# A minibinder against the albicidin resistance protein

The binder covers a largely helical surface of the albicidin resistance protein from Enterobacteriaceae, where leucines, alanines and a tryptophan lie among polar side chains. All structures and binding effects described here are inferred by computation, not measured.

Target sequence: MLIQVGELAKRAGLTVRTLHHYEQTGLLTPSARSEAGYRLYNLSAVQRLHMIKALAQAGLTLATIKDYLDRQTLSLPELLTQQIDMLNAQLRGCWQAARPTIGAARGAGERQ

Starting binder sequence: PPPSPSSSEEELERYARAREKLAQTPGGKKILKIWEKNGPFNPEKLAEELARRDISPEVYQKIYEKFLRLLAEGQ

The two are predicted to dock like this:
Amino acid sequence: MLIQVGELAKRAGLTVRTLHHYEQTGLLTPSARSEAGYRLYNLSAVQRLHMIKALAQAGLTLATIKDYLDRQTLSLPELLTQQIDMLNAQLRGCWQAARPTIGAARGAGERQ
Amino acid sequence: PPPSPSSSEEELERYARAREKLAQTPGGKKILKIWEKNGPFNPEKLAEELARRDISPEVYQKIYEKFLRLLAEGQ
């Protein structure tokens, strides 16, 4: 069973533009094309997209998600542990810079 | 018949169960809402949301580590 990019986007709560970006980066590629040239996705592609969404919601970059799905050299917990270690290195600095200004002035000087 | 997609579905189910268990805590609910609003990973945006909610990076890390344990146990 094949579905078009528009239906896939609707089911996934994404835009067609997002799915085009995923194709351009190799994160999710169409399974086939219709005779009119429309992008078609099979069940395996739909399941890959659901995994992409779930991992993105866990805070992973799209590049990291692609590498995980393509290679699968780490378990999911191992991958997420690596990602939180990298996040924490950046997060503490950004949080410290934001904390005194936000807390003291109730949003004045907030880093937006 | 085509190969079964069960391994991908198993990972999605494990992920969903871990999210449900995390949501049973007030800290977990807050973190899940932040993840939903910010989309893909952005440490600067996350830091701003955590600071606004008075959540330290250390508390965030503990909640994330709980999520990882729930994910590993959700076999």

The binder has 75 residues and four helices. Its first two helices meet the target mainly between Gln47 and Ala58, the third faces Leu87 to Trp95, and the fourth runs back from Trp95 to Leu76.

## Isoleucine in place of Leu50, glutamate in place of Ala51

With these substitutions in binder helix 3, predicted affinity decreases relative to the starting design. Leu50 rests against target Leu91, while Ala51 only grazes the area around target Trp95. The candidate cannot be placed reliably, so neither substitution can be singled out.

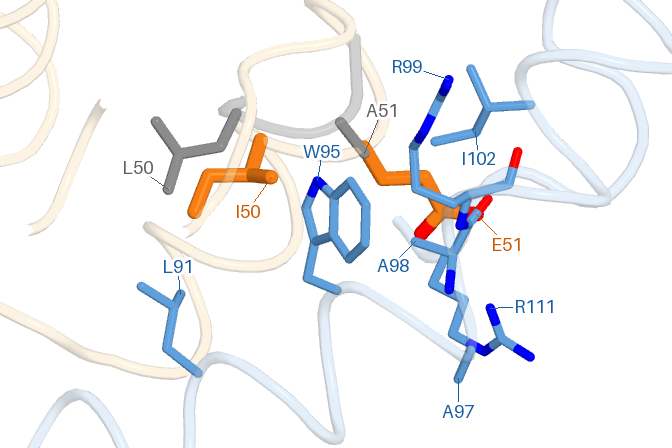
Ile50 and Glu51 overlaid on the earlier pose near target Leu91, Trp95 and Arg99, with old side chains gray, new ones orange and target residues blue. The close-ups each come from a single predicted structure, whose polar contacts are dashed; the text follows the consensus of the predictions, so the two can differ.

## Glutamine in place of Leu50, arginine in place of Asp54, valine in place of Ile55

Predicted affinity is compromised, and no dependable pose emerges. Glutamine brings a polar group to the position facing target Leu91, and arginine reverses the charge that pairs with target Arg99. Either could be costly. Ile55 bonds to target Trp95 through its backbone, which valine could in principle also do.

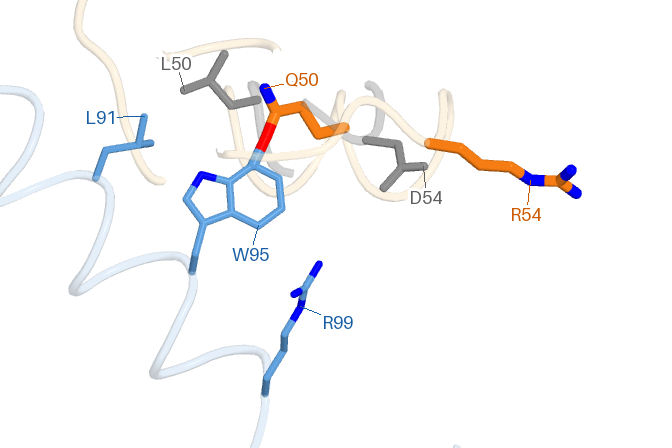
Binder Gln50 and Arg54 with target Leu91, Trp95 and Arg99.

## Threonine in place of Ser56, valine in place of Leu68

The predicted effect on binding is a large improvement, and both substitutions are carried forward. In the loop, Thr56 keeps the contact with target Trp95. On helix 4, Val68 touches target Pro77 and Leu80, where leucine touches Leu80 and Thr81. The shorter side chain may let the helix settle better, since binder Tyr64 gains packing against target Ala58, but the credit belongs to the pair. The gain comes despite losing the salt bridge from binder Asp54 to target Arg99.

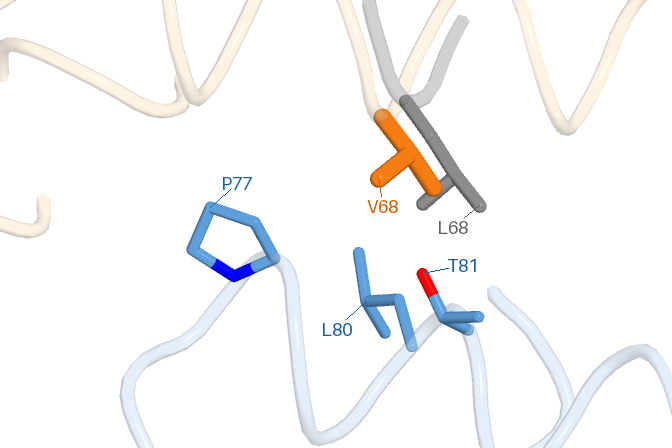
Valine in place of Leu68, with target Pro77, Leu80 and Thr81.

## Glutamine in place of Glu11, asparagine in place of Tyr64

This candidate shows greatly reduced predicted binding and has no trustworthy pose. In the best design so far, Glu11 hydrogen-bonds to target Tyr68, while Tyr64 bonds to the backbone of target Ala58 and lies against Ile84. Asparagine is probably too short to do both of tyrosine's jobs.

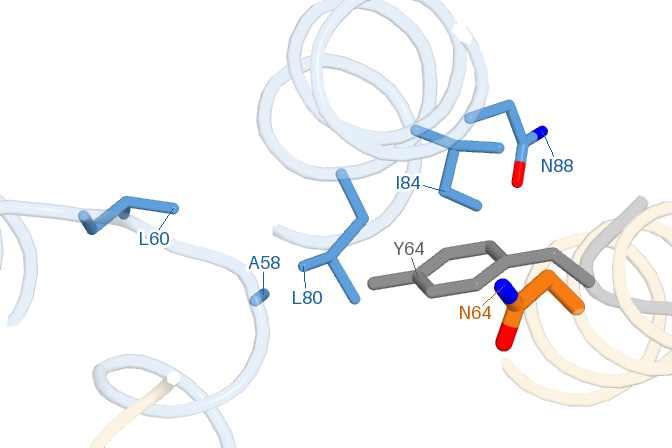
Asparagine in place of Tyr64, with target Ala58, Leu80 and Ile84.

## Threonine in place of Trp35, valine in place of Ile55, phenylalanine in place of Val68

Following these substitutions, modelled affinity falls sharply, and the binder's placement is uncertain. Trp35 on helix 2 covers target Gln57 and Ala58 with a broad ring that threonine lacks, and phenylalanine may crowd target Pro77 and Leu80. Ile55 has little contact to lose by this stage.

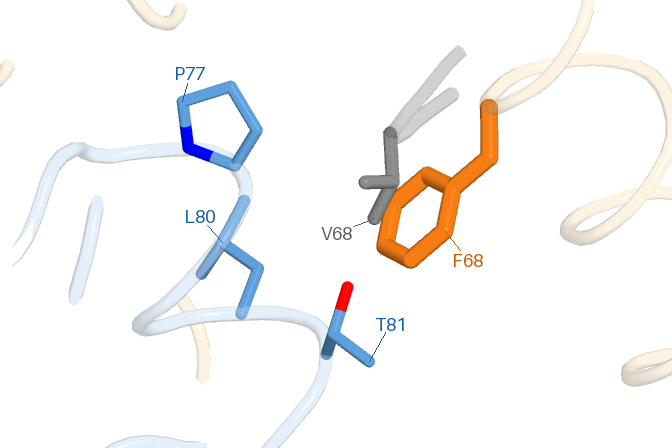
Phenylalanine in place of Val68, overlaid on the earlier pose beside target Pro77, Leu80 and Thr81.

## Tryptophan in place of Arg19, phenylalanine in place of Leu71

With these aromatics on the binder, predicted affinity is far below that of the best design so far. Arg19 on helix 1 hydrogen-bonds to target Gln57, and Leu71 on helix 4 meets target Leu76. Rigid rings may fit poorly, though without a reliable pose this remains conjecture.

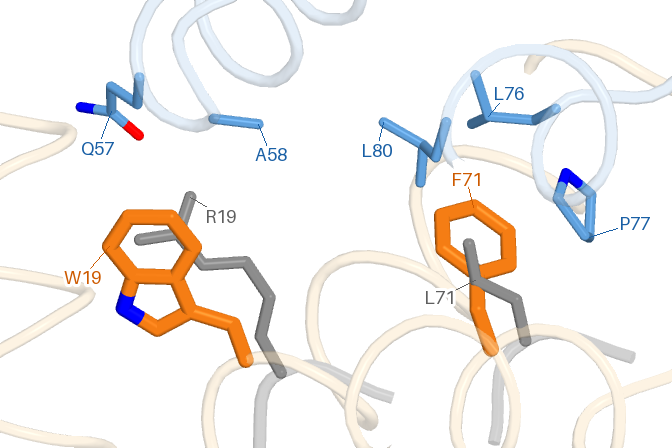
Binder Trp19 and Phe71 with target Gln57, Ala58 and Leu76.

## Phenylalanine in place of Trp35, glycine in place of Pro43, glutamate in place of Ala47

Computed affinity is severely compromised, with no convincing complex. Pro43 and Ala47 seat helix 3 against target Gln90 and Cys94. Glycine could loosen that helix, glutamate adds bulk and charge at a close contact, and phenylalanine offers target Gln57 and Ala58 a smaller ring.

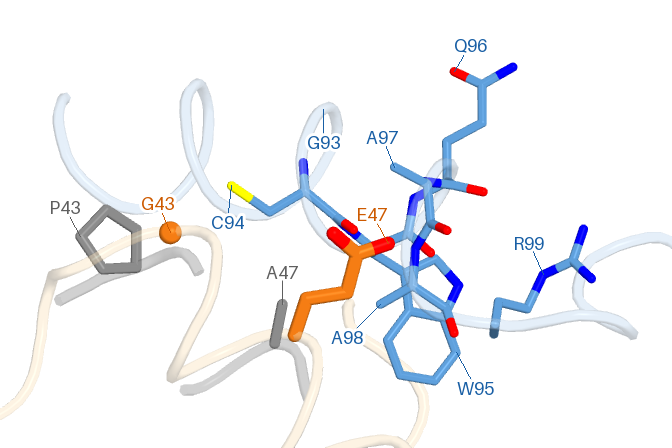
Gly43 and Glu47 overlaid on the earlier pose near target Cys94, Trp95 and Ala98.

## Methionine in place of Tyr15, asparagine in place of Glu44, serine in place of Glu58

Judged against the best design so far, the predicted effect is an improvement, and all three are kept. Met15 gives up tyrosine's hydrogen bond to the backbone of target Ala54 but nestles against Ala54, Leu55 and Leu76, a nonpolar patch that may suit its flexible chain. Asn44 mostly withdraws from target Cys94, and Ser58 loses the salt bridge to target Arg92. Elsewhere, binder Phe41 gains a backbone hydrogen bond with target Leu60.

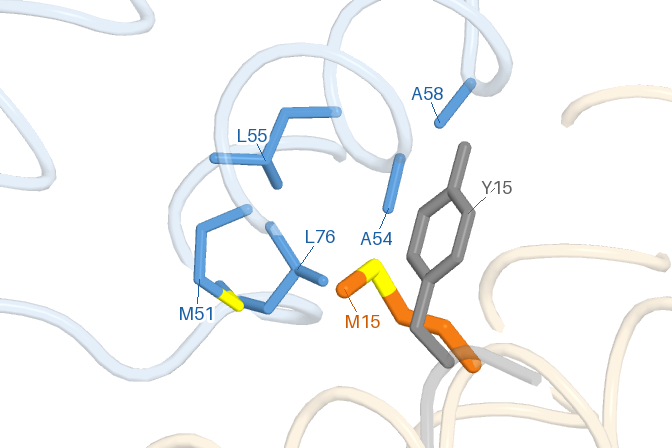
Methionine in place of Tyr15, with target Ala54, Leu55 and Leu76.

## Alanine in place of Glu9, arginine in place of Ala51, leucine in place of Tyr64

This candidate shows reduced predicted binding. Position 9 remains marginal. Arg51 hydrogen-bonds to the backbone of target Trp95 but approaches the similarly charged Arg99. Leu64 retains target Ile84 while losing Leu80 and the bond to Ala58, so both repulsion and lost anchoring are possible causes.

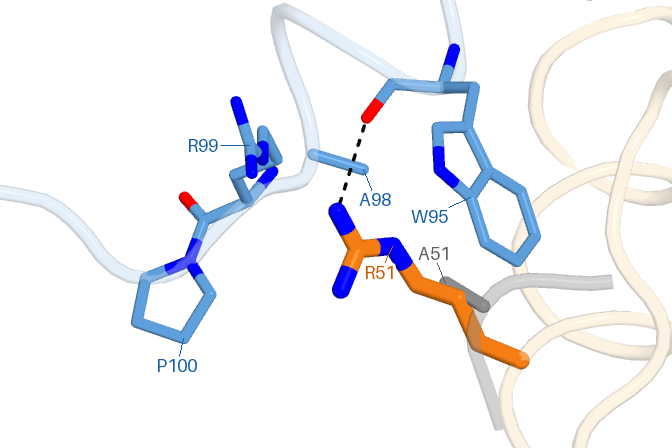
Arginine in place of Ala51, with target Trp95, Ala98 and Arg99.

## Glutamine in place of Arg19, leucine in place of Phe67

Expected affinity decreases greatly after these substitutions. Gln19 loses arginine's hydrogen bond to the backbone of target Gln57, and Leu67 only skims target Ala58 and Leu80, which phenylalanine covers. Both replacements seem to lack the necessary reach.

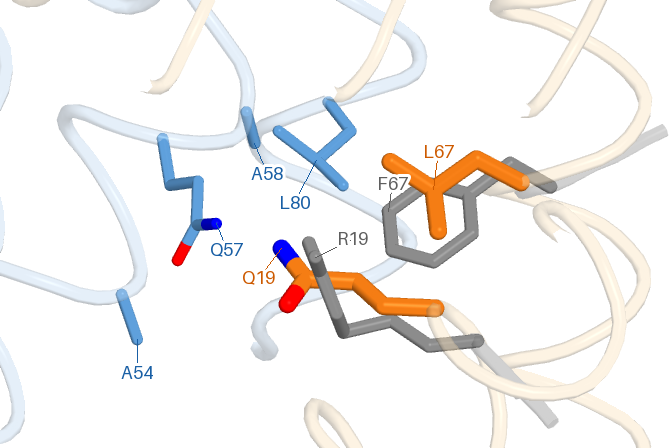
Binder Gln19 and Leu67 with target Gln57, Ala58 and Leu80.

## Alanine in place of Glu9, arginine in place of Ala51

With this pair, predicted affinity roughly matches the best design so far, which stays unchanged. Arg51 again engages target Trp95, perhaps offset by binder Phe41 losing contact with target Leu60. The same pair fares worse when accompanied by Leu64, which points to the loss of Tyr64 as that candidate's weakness.

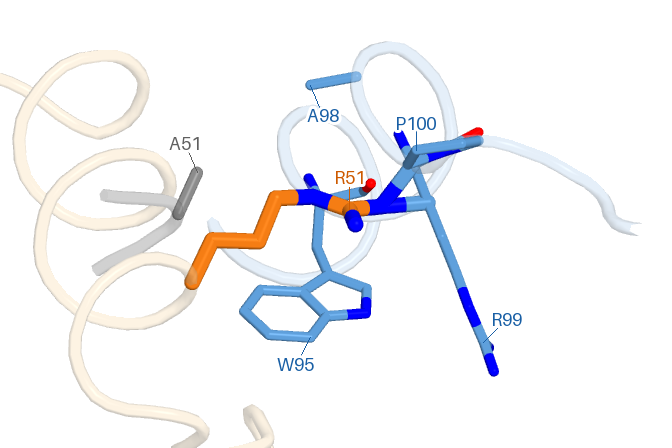
Arginine in place of Ala51, beside target Trp95, Ala98 and Arg99.

## Arginine in place of Leu12, proline in place of Thr56

Predicted affinity is heavily compromised. Arg12 still lies against target His50 and Met51, and Pro56 against target Trp95, so the direct contacts do not explain the drop. A partly buried charge or a constrained loop might, and binder Pro57 does lose its backbone bond to target Asn88.

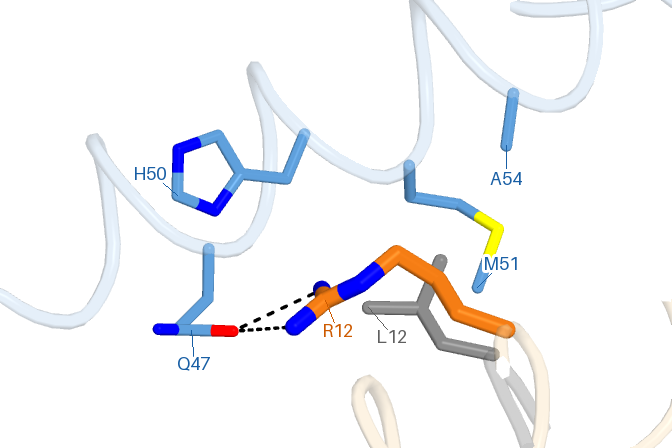
Arginine in place of Leu12, with target His50 and Met51.

## Alanine in place of Glu9 and Lys30, arginine in place of Ala51

The modelled effect on binding is an improvement, and all three are carried forward. Arg51 bonds to target Trp95 as before, and Ala9 makes no lasting contact. Only Ala30 distinguishes this candidate from the neutral pair, yet neither lysine nor alanine there contacts the target steadily. Alanine may stabilize helix 2, but the contacts give no explanation.

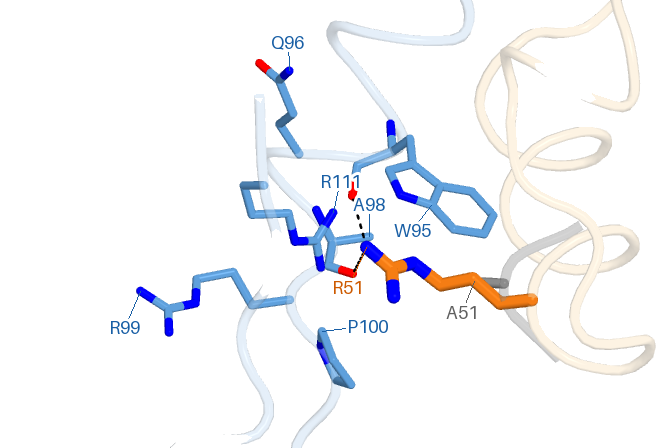
Arginine in place of Ala51, with target Trp95, Gln96 and Arg99.

## Serine in place of Pro40, glutamate in place of Gly74

This candidate shows improved predicted binding and becomes the best design so far. Ser40, in a loop, gives up proline's packing against target Ala56 and Leu62, and position 74 stays outside the interface. The benefit may be indirect: glutamate favors a helix more than glycine does, and helix 1 changes its contacts, with binder Glu11 now packing against target Tyr68 and binder Leu12 against target Gln47.

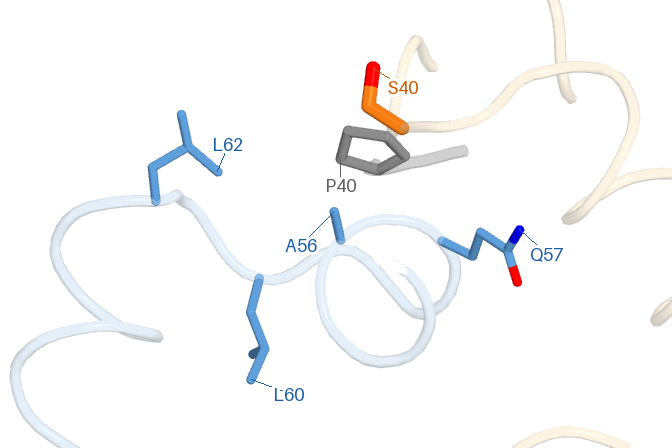
Serine in place of Pro40, with target Ala56, Gln57 and Leu62.

## Valine in place of Leu12, aspartate in place of Gln61

With the best design so far as reference, predicted affinity decreases. Val12 keeps leucine's target partners, Gln47, His50 and Met51. The shorter Asp61 still touches target Asn88 but no longer hydrogen-bonds to it, a plausible cause that this pair does not isolate.

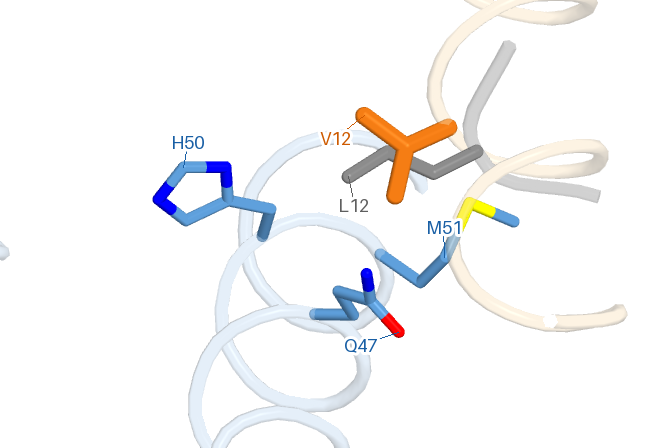
Valine in place of Leu12, with target Gln47, His50 and Met51.

## Threonine in place of Glu48, tryptophan in place of Leu71

With these substitutions, computed affinity is greatly decreased. Position 48 has no stable target contact in either form. Trp71 spreads beyond target Leu76 onto Pro77 and Leu80, while binder Glu11 loses its hold on target Tyr68. The larger ring may gain its contacts by disturbing the surrounding fit.

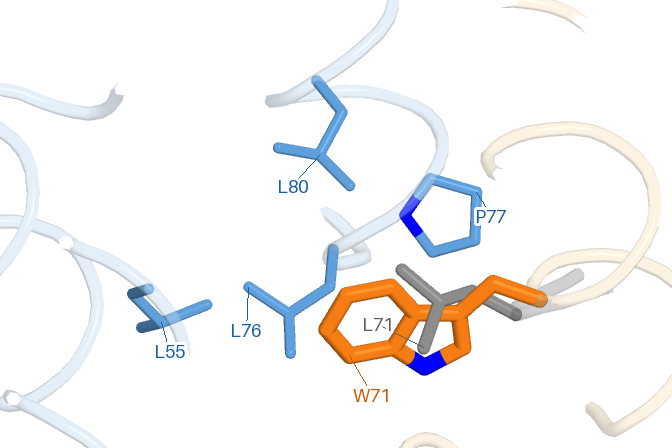
Tryptophan in place of Leu71, with target Leu76, Pro77 and Leu80.

## What the target wants from a binder

The best design overall is the candidate that introduces Ser40 and Glu74, and it is predicted to bind far better than the start, with a confidently modelled interface. It also carries Ala9, Met15, Ala30, Asn44, Arg51, Thr56, Ser58 and Val68.

Final binder sequence: PPPSPSSSAEELERMARAREKLAQTPGGKAILKIWEKNGSFNPNKLAEELRRRDITPSVYQKIYEKFVRLLAEEQ

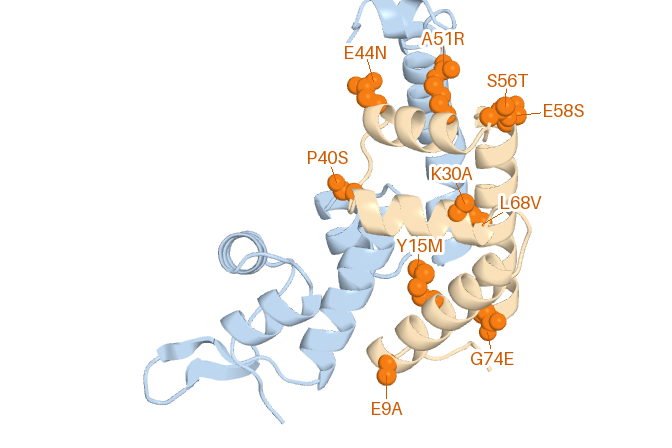
The final complex, with the target pale blue, the binder pale orange and side chains that differ from the start as orange spheres.

The predictions favor nonpolar side chains of well-matched size. Binder Phe67, Val68 and Leu71 cover target Leu76, Pro77 and Leu80, while binder Leu12 and Met15 meet target Met51. Binder Trp35 lies over target Gln57 and Ala58, and binder Pro43, Ala47 and Leu50 follow the target helix from Gln90 to Trp95.

They also favor polar groups with enough reach to form hydrogen bonds. The clearest case is binder Tyr64, which bonds to the backbone of target Ala58. Binder Glu11, Arg19 and Gln61, paired with target Tyr68, Gln57 and Asn88, are supported only by combined substitutions. The starting salt bridges appear dispensable, and alanine at position 30 appears helpful without steady contact. Although joint substitutions leave individual blame uncertain, the predictions argue against aromatics at binder positions 68 and 71, added charge at 12 and 47, and smaller side chains at 19, 35, 64 and 67.